A binder to this site on the glutamine ABC transporter ATP-binding protein from Burkholderiaceae faces a problem of mixed chemistry. Arginines lie near acidic residues, with small nonpolar patches among them, and much of the surface is loop. Burying such a surface displaces water from charged and polar groups, which then need suitable partners.

The target sequence is: MLISLTAYGADLARRDGQAALARIAAAAGADGVEYRGELQRGHRDEVSEQRAVAEQHGLSVVWSSPEGLWSETGSLDAAALDRAFTTALAIGASRVKMSLGGYREGIELEGLLPWLEHEGIELVVENDQTASAGTAPPLRDFFARATAFGKTVPMTFDMGNWHWTGEDPLDAAQVFASQVGYVHCKGVLRTPAKWIAVPLDQSAAPWRSVLRRLPADVARALEFPLQGEDLVQVTRNHVELLRSVEIPA

The starting design, a 67-residue minibinder, is: MFEDVEFKKMTADEVLEFLEKLLEDPDSEFEKEDIENFMEQIKKHKFDEFDFENSWLFSYLKRRALR

Computed backbone of the complex, before any changes:
């Protein structure tokens, strides 16, 4: 069970830093953390501190890059991949999480191969809230083409993001289950104007029914607002809720 | 998706009756706990009429159940 550290909010991450938030996750009984590139403060020792905290507490690490695999013009963003994998190595991450970005159906995947063959760090691909990187057609095309290369690229299945792109999360779970290697657990509510992310116990979506369709033995991360006076206890309560979900053998 | 006039006219008791039938359906696509949680929120909040958040979830559950 991981905590995606955006769960504590940007204000707290900027004030205290993600290393301090990782300590909260560890005290709450999490098995790992997802460090967020968009929440870095940019000071000299930040990455080494983040690595040290994860090692001290036995936390697994996922590095989440805010950059997409393909640019808006449809070119592979090799520089973004280099930055993400360089940081992942330095922070002690076993996985890099990125979205497709400006992917187009039928794009040749050969240029991605050096990162797909990386020794020690696994690329995981997330459905985001955009049409090009969060709807079924481009994601189906990407994973099918990767399989045709003989590569099993794990999907990060974000159960909440489907609502932003108009996809049915139960249909998406059925379609993508064989690709999923990491699950982002996010509750959602629909307001008159927009979708908002909420804790799972406040969700309007059938998130247990989604999890039932996904692999039982893959990593799960909490990526919803964790707020309150006792963040350790709030985090522990939601970790226990998600652990209580029975998944059939 | 919110613009289903049908949901704006349903009472909480009418919604609960449908959900109870769905909860007992052995062929349901939904985990019972998802349905039970939604029923508990309706009962707990004592809605006179269905609100926007609940109308989306009910519409979704109903559409899937009738597929």

All structures and effects described here come from computation, and none has been checked by experiment. Each variant is made from the current lead, the best design so far, and compared with it. Changes are always in the binder, and residues numbered above 67 belong to the target.

In the starting model, binder Glu31 and Asp34 engage the target helix carrying Arg208, Ser209 and Arg212. Phe30 and Trp56 supply nonpolar contacts, while Arg64 and Arg67 meet the acidic patch formed by target Asp168 and Asp171.

## Variant 1: position 29

Changing Glu29 to Tyr is predicted to be damaging. This loop residue keeps its backbone hydrogen bond to target Arg213, and the tyrosine adds contact with Leu170 and a hydrogen bond to Asp171. These additions do not explain the decline, although removing a negative charge near the target's arginines may carry a cost.

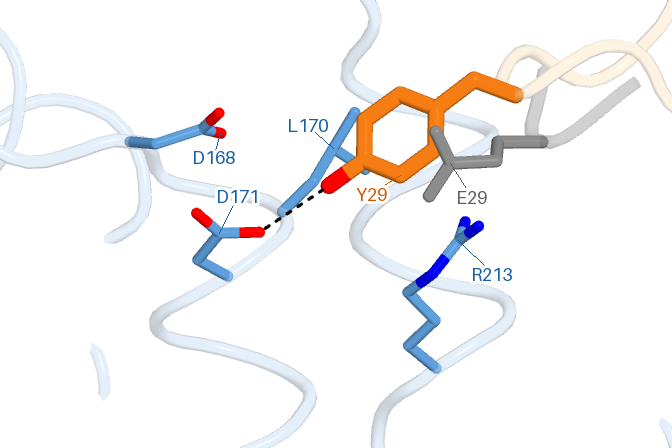
Glu29 to Tyr near Leu170, Asp171 and Arg213, with the old side chain gray, the new one orange and target residues blue. Here and below, any dashes link polar atoms that lie close in one sampled model; some don't hold up in repeat predictions, and the text doesn't count them.

## Variant 2: position 57

Leu57 to Trp, in the third helix, is predicted to be tolerated, with no appreciable effect. The leucine rests against target Ala204, whereas the tryptophan hydrogen-bonds to its backbone. Trading nonpolar contact for a polar one appears roughly even, and the lead keeps Leu57.

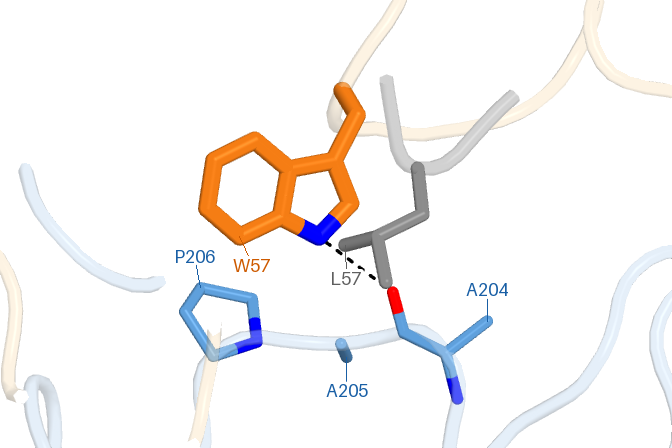
Leu57 to Trp beside target Ala204, Ala205 and Pro206.

## Variant 3: positions 34 and 57

Together, Asp34 to Tyr and Leu57 to Val are predicted to be severely damaging. The binder can no longer be placed reliably on the target. In the lead, Asp34 of the second helix forms a salt bridge with target Arg208 and hydrogen-bonds to Ser209 and the backbone of both residues. A bulky, neutral tyrosine is unlikely to reproduce this network, though the shorter side chain at 57 may also contribute.

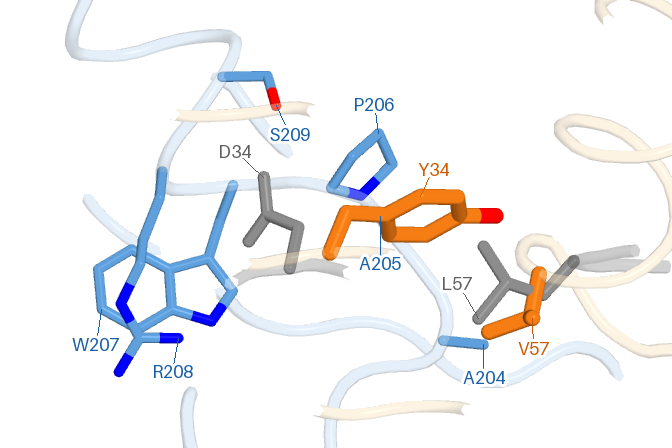
Asp34 to Tyr and Leu57 to Val, laid onto the lead's pose near target Ala204 through Ser209.

## Variant 4: position 37

The change of Asn37 to Gln is predicted to be advantageous. From the second helix, the asparagine only grazes target Asp201 and Ser203. Glutamine hydrogen-bonds to the backbone of Leu200 and Ser203, lies against Asp201 and adds a hydrogen bond to Arg208. One extra methylene seems to bring the amide within reach of these partners. This variant becomes the current lead.

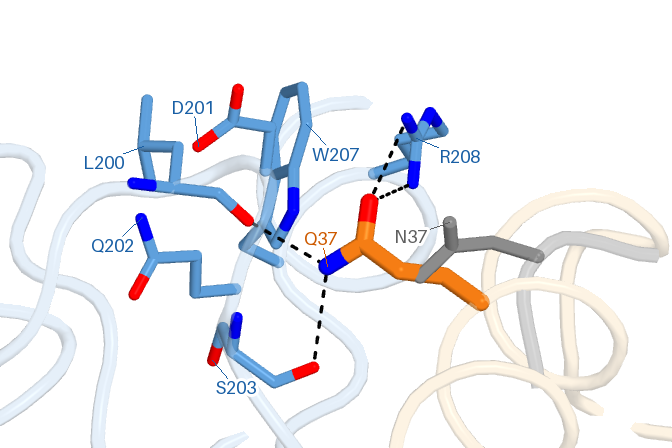
Asn37 to Gln among target Leu200, Asp201, Ser203 and Arg208.

## Variant 5: positions 29 and 30

Combining Glu29 to Lys with Phe30 to His is predicted to be highly damaging. Position 29 loses its backbone hydrogen bond to target Arg213. Histidine gives up the phenylalanine's contacts with Leu170 and Pro206, making a backbone hydrogen bond to Arg212 instead, and binder Glu31 leaves Arg208 and Ser209. Both the charge reversal and the loss of a hydrophobic side chain could displace this loop, and new salt bridges nearby evidently do not compensate.

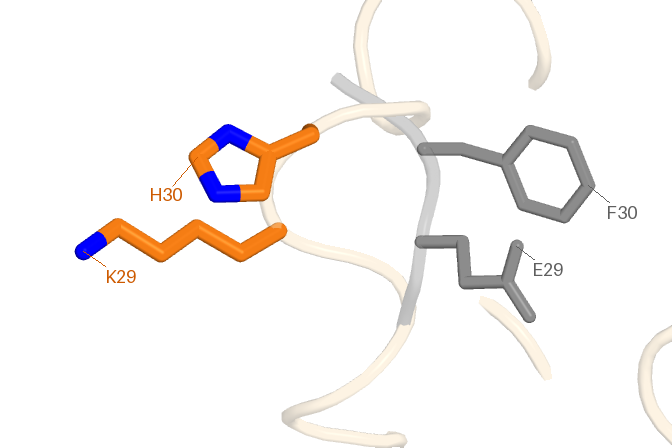
Glu29 to Lys and Phe30 to His, with the old binder laid onto the new pose and no target residue close enough to draw.

## Variant 6: positions 30 and 34

Phe30 to Ser with Asp34 to Trp is also predicted to be severely damaging. No dependable binding arrangement emerges. Serine is probably too small and polar to cover target Leu170 and Pro206, and tryptophan lacks the carboxylate that pairs with Arg208. Either loss could be responsible.

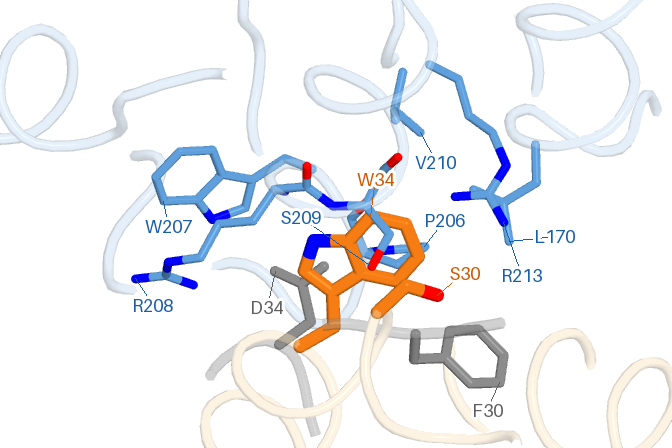
Phe30 to Ser and Asp34 to Trp, laid onto the lead's pose near target Leu170, Pro206, Arg208 and Ser209.

## Variant 7: position 59

Replacing Ser59 with Phe is predicted to be tolerated, leaving the design about level with the lead. Neither side chain makes a persistent target contact from this position in the third helix, and binder Trp56 loses its contact with target His163. The change is not adopted here.

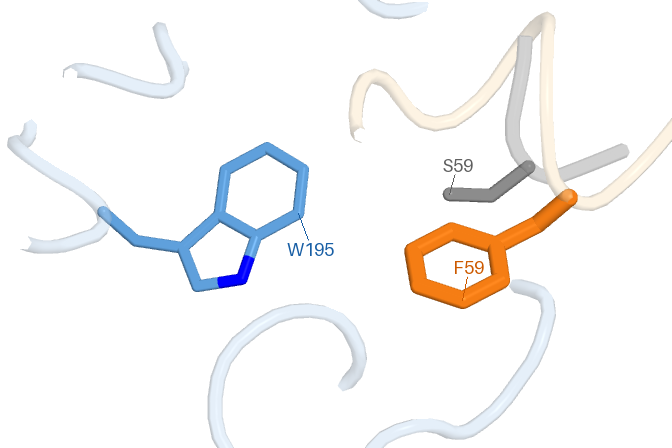
Ser59 to Phe with target Trp195.

## Variant 8: positions 30 and 59

Phe30 to Leu together with Ser59 to Phe is predicted to be advantageous. Leucine retains the contact with target Leu170 but not Pro206, while Phe59 now lies across the target loop of Gly166, Glu167 and Asp168. Since Phe59 alone made no difference, the gain depends on Leu30, by itself or in combination. The smaller side chain may let the binder settle so that the ring reaches the target. Both changes enter the current lead.

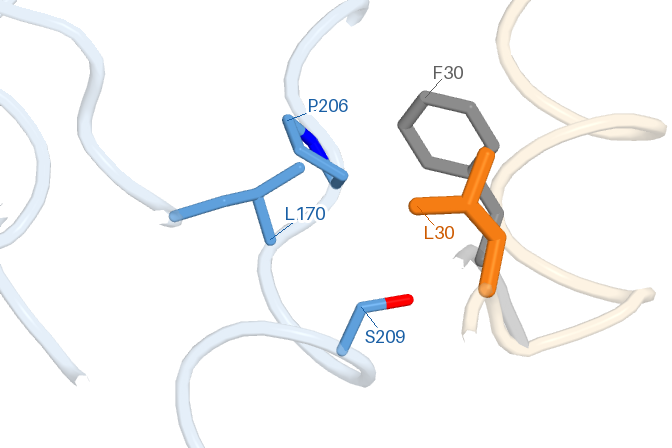
Phe30 to Leu beside target Leu170, Pro206 and Ser209.

## Variant 9: positions 31 and 59

The pair Glu31 to Arg and Phe59 to Gln is predicted to be strongly damaging. Arginine keeps the loop's contacts with target Arg208, Ser209 and Arg212, but the salt bridge to Arg212 gives way to a close approach of like charges. Gln59 touches only Asp168, and binder Glu29 loses its bond to Arg213. Repulsion is a plausible cause, possibly compounded by the loss of the ring.

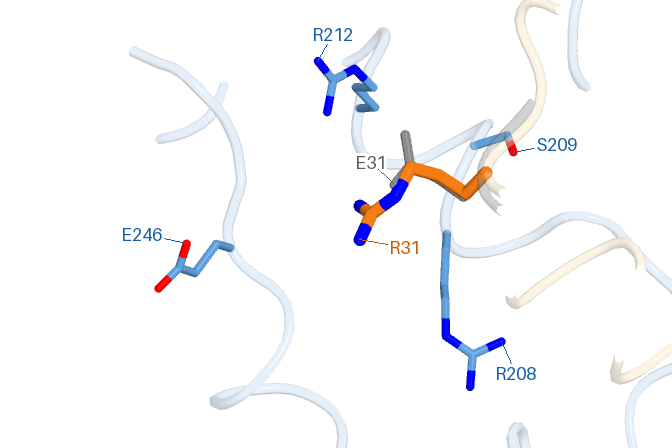
Glu31 to Arg facing target Arg208, Ser209 and Arg212.

## Variant 10: positions 37 and 51

Gln37 to His, made alongside Asp51 to Leu, is predicted to be very damaging. Of the glutamine's interactions, histidine preserves only the hydrogen bond to the backbone of target Ser203. In the loop before the third helix, leucine forfeits the salt bridge from Asp51 to target Arg190 and makes no lasting contact. Polar pairing is thus lost at separate sites, and their shares of the effect are unknown.

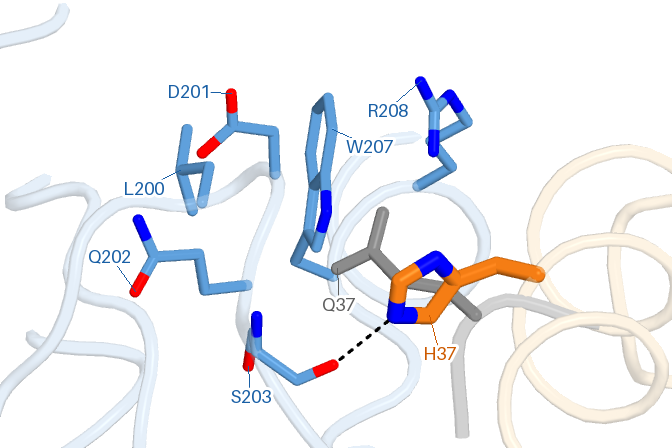
Gln37 to His near target Leu200, Asp201, Ser203 and Arg208.

## Variant 11: positions 30 and 59

Introducing Leu30 to His and Phe59 to Arg is predicted to be highly damaging. The binder moves on the target. As in variant 5, His30 abandons target Leu170 for a backbone hydrogen bond to Arg212, and binder Glu31 loses contacts with Arg208 and Ser209. Arg59 finds no stable partner, despite the acidic loop its predecessor covered. The repeated pattern suggests that position 30 needs a hydrophobic side chain to seat its loop.

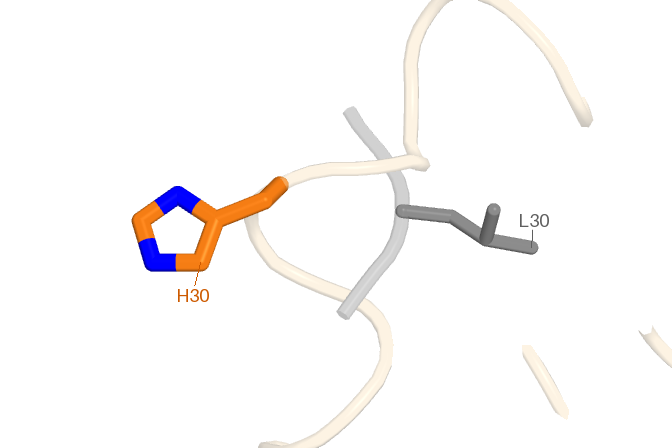
Leu30 to His, with the old binder laid onto the new pose and no target residue near enough to show.

## Variant 12: positions 34 and 38

Asp34 to Gln plus Phe38 to Val is predicted to be severely damaging. The modelled complex has no well-defined arrangement. Glutamine can hydrogen-bond, but it is longer than aspartate and offers target Arg208 no opposite charge. Valine also removes the ring that meets target Ala204, so neither change can be singled out.

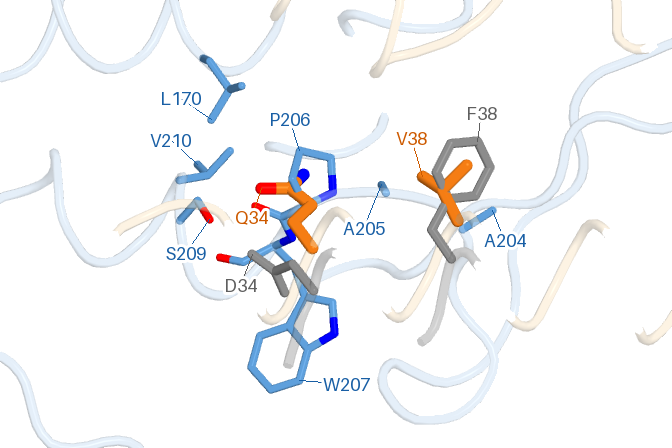
Asp34 to Gln and Phe38 to Val, laid onto the lead's pose near target Ala204, Pro206 and Ser209.

## Variant 13: positions 33 and 38

In the second helix, Glu33 to Tyr and Phe38 to Tyr are jointly predicted to be damaging. The tyrosines keep the existing contacts, with target Arg208 and Ala204 respectively. However, binder Asp34 loses its salt bridge to Arg208, gaining a hydrogen bond to the backbone of Trp207, and Gln37 loses its hydrogen bond to Arg208. The cost may therefore be indirect, arising from disturbance around this arginine.

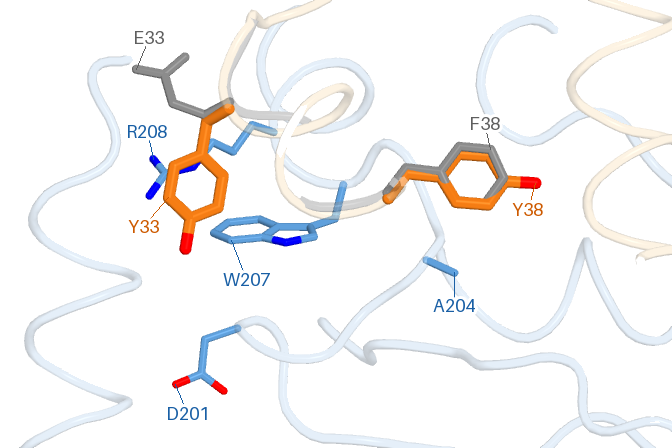
Glu33 to Tyr and Phe38 to Tyr near target Ala204, Trp207 and Arg208.

## Variant 14: positions 29 and 41

Making Glu29 to Lys along with Gln41 to Glu is predicted to be strongly damaging. Lys29 retains the backbone hydrogen bond to target Arg213, and Glu41 in the second helix still touches Gln202 but no longer Ala204. So small a contact difference explains little. Electrostatics may matter, since a positive charge arrives near Arg213 and a negative one near target Asp201.

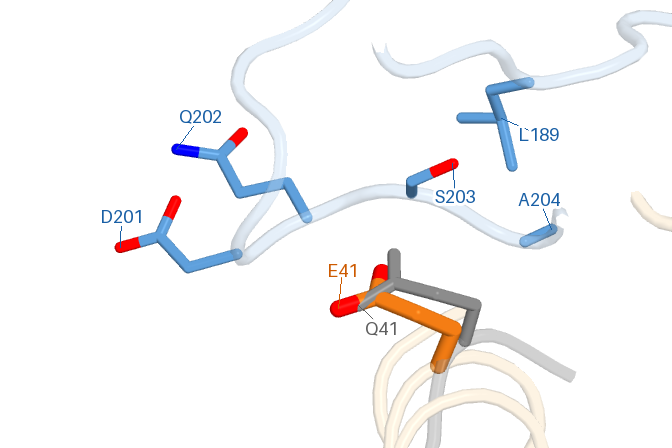
Gln41 to Glu beside target Asp201, Gln202 and Ala204.

## Variant 15: positions 34 and 63

The combination of Asp34 to Ser and Arg63 to Asn is predicted to be severely damaging. The binder's position on the target becomes uncertain. In the lead, Asp34 pairs with target Arg208, while Arg63 of the third helix forms salt bridges with Asp168 and Asp171. Shorter, neutral side chains presumably release both charged anchors at once.

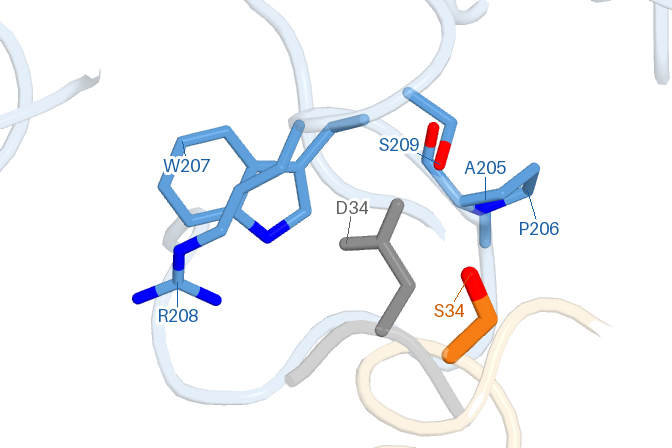
Asp34 to Ser near target Pro206, Arg208 and Ser209.

## Variant 16: positions 54 and 59

Asn54 to Tyr with Phe59 to Gln is predicted to be damaging. The tyrosine keeps the loop's contact with target Arg190 and adds Trp195, whereas Gln59 keeps Asp168 but loses Gly166 and Glu167. Reduced coverage of that loop may outweigh the new contact. Variant 9 shares Gln59 and fares worse, which hints at an additional cost from Arg31 there.

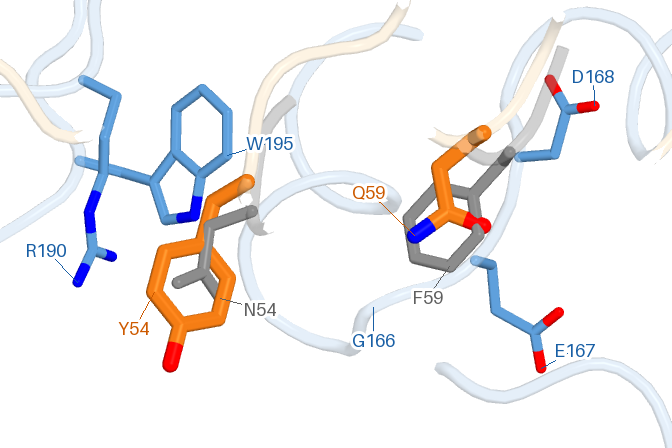
Asn54 to Tyr and Phe59 to Gln with target Gly166, Glu167, Asp168, Arg190 and Trp195.

## Variant 17: positions 18 and 48

Taken together, Phe18 to Ile and Asp48 to Glu are predicted to be advantageous. Neither position 18 in the first helix nor position 48 in a loop holds a consistent target contact, before or after. The contacts offer no explanation, though an effect on the binder's own fold is possible. Both changes pass into the current lead.

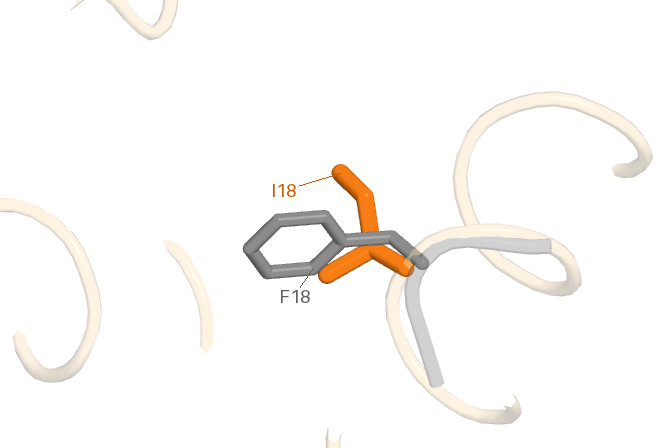
Phe18 to Ile, with no target residue close enough to draw.

## Variant 18: positions 51 and 60

Changing Asp51 to Asn and Tyr60 to Glu is predicted to be damaging. Asparagine stays against target Arg190 but cannot form the salt bridge. Tyr60 only brushes target Asp168 and Leu170, and glutamate makes no sustained contact, while binder Trp56 loses His163 and Leu170. The missing ion pair and the added charge near an acidic patch are both possible causes.

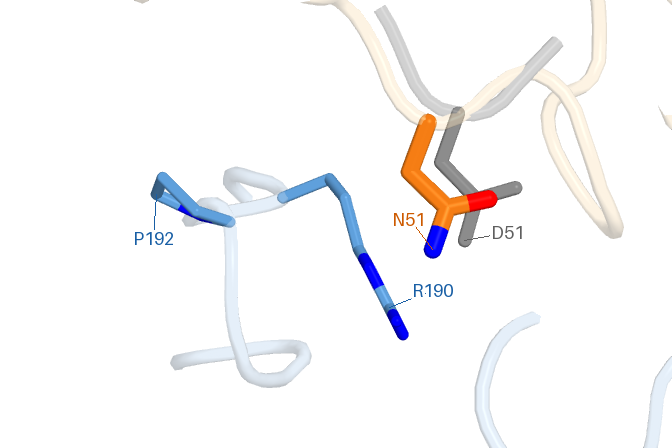
Asp51 to Asn beside target Arg190 and Pro192.

## The final design and the target's preferences

Variant 17 is the best design overall, carrying Phe18 to Ile, Phe30 to Leu, Asn37 to Gln, Asp48 to Glu and Ser59 to Phe. It is predicted to be far better than the starting design, and its interface is modelled with confidence.

Its sequence is: MFEDVEFKKMTADEVLEILEKLLEDPDSELEKEDIEQFMEQIKKHKFEEFDFENSWLFFYLKRRALR

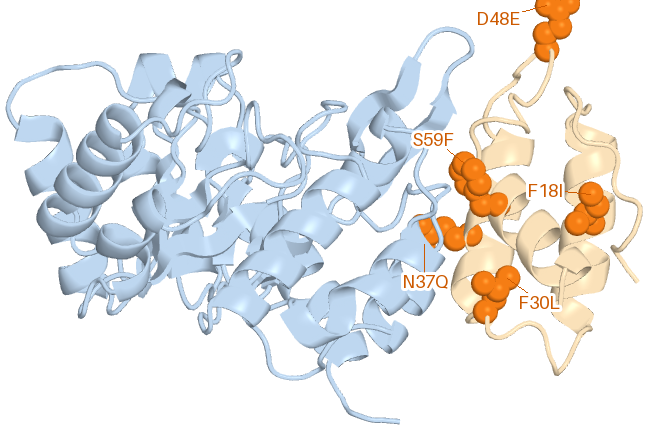
The final complex, with the target pale blue, the binder pale orange and side chains that differ from the start as orange spheres.

The predictions favor an acidic binder surface opposite the target's arginines. Asp34 appears central, pairing with Arg208 and accepting hydrogen bonds around Ser209. Every variant replacing it loses a reliable placement, although each also carries a second change. Binder Glu31 pairs with Arg212 and Asp51 with Arg190, while Arg63 supplies the opposite charge for target Asp168 and Asp171. At position 37, glutamine's reach suits the exposed backbone of target Leu200 and Ser203.

Between these polar sites, the models favor nonpolar cover. Binder Trp56 spans target His163, Pro169, Leu170 and Pro206, Phe38 meets Ala204, and Phe59 covers Gly166 and Asp168 when accompanied by Leu30. The predictions argue against positive charge at 29 or 31, polar side chains at 30 or 59 in that pairing, removal of the charges at 34, 51 or 63, and substitutions that disturb the network around target Arg208.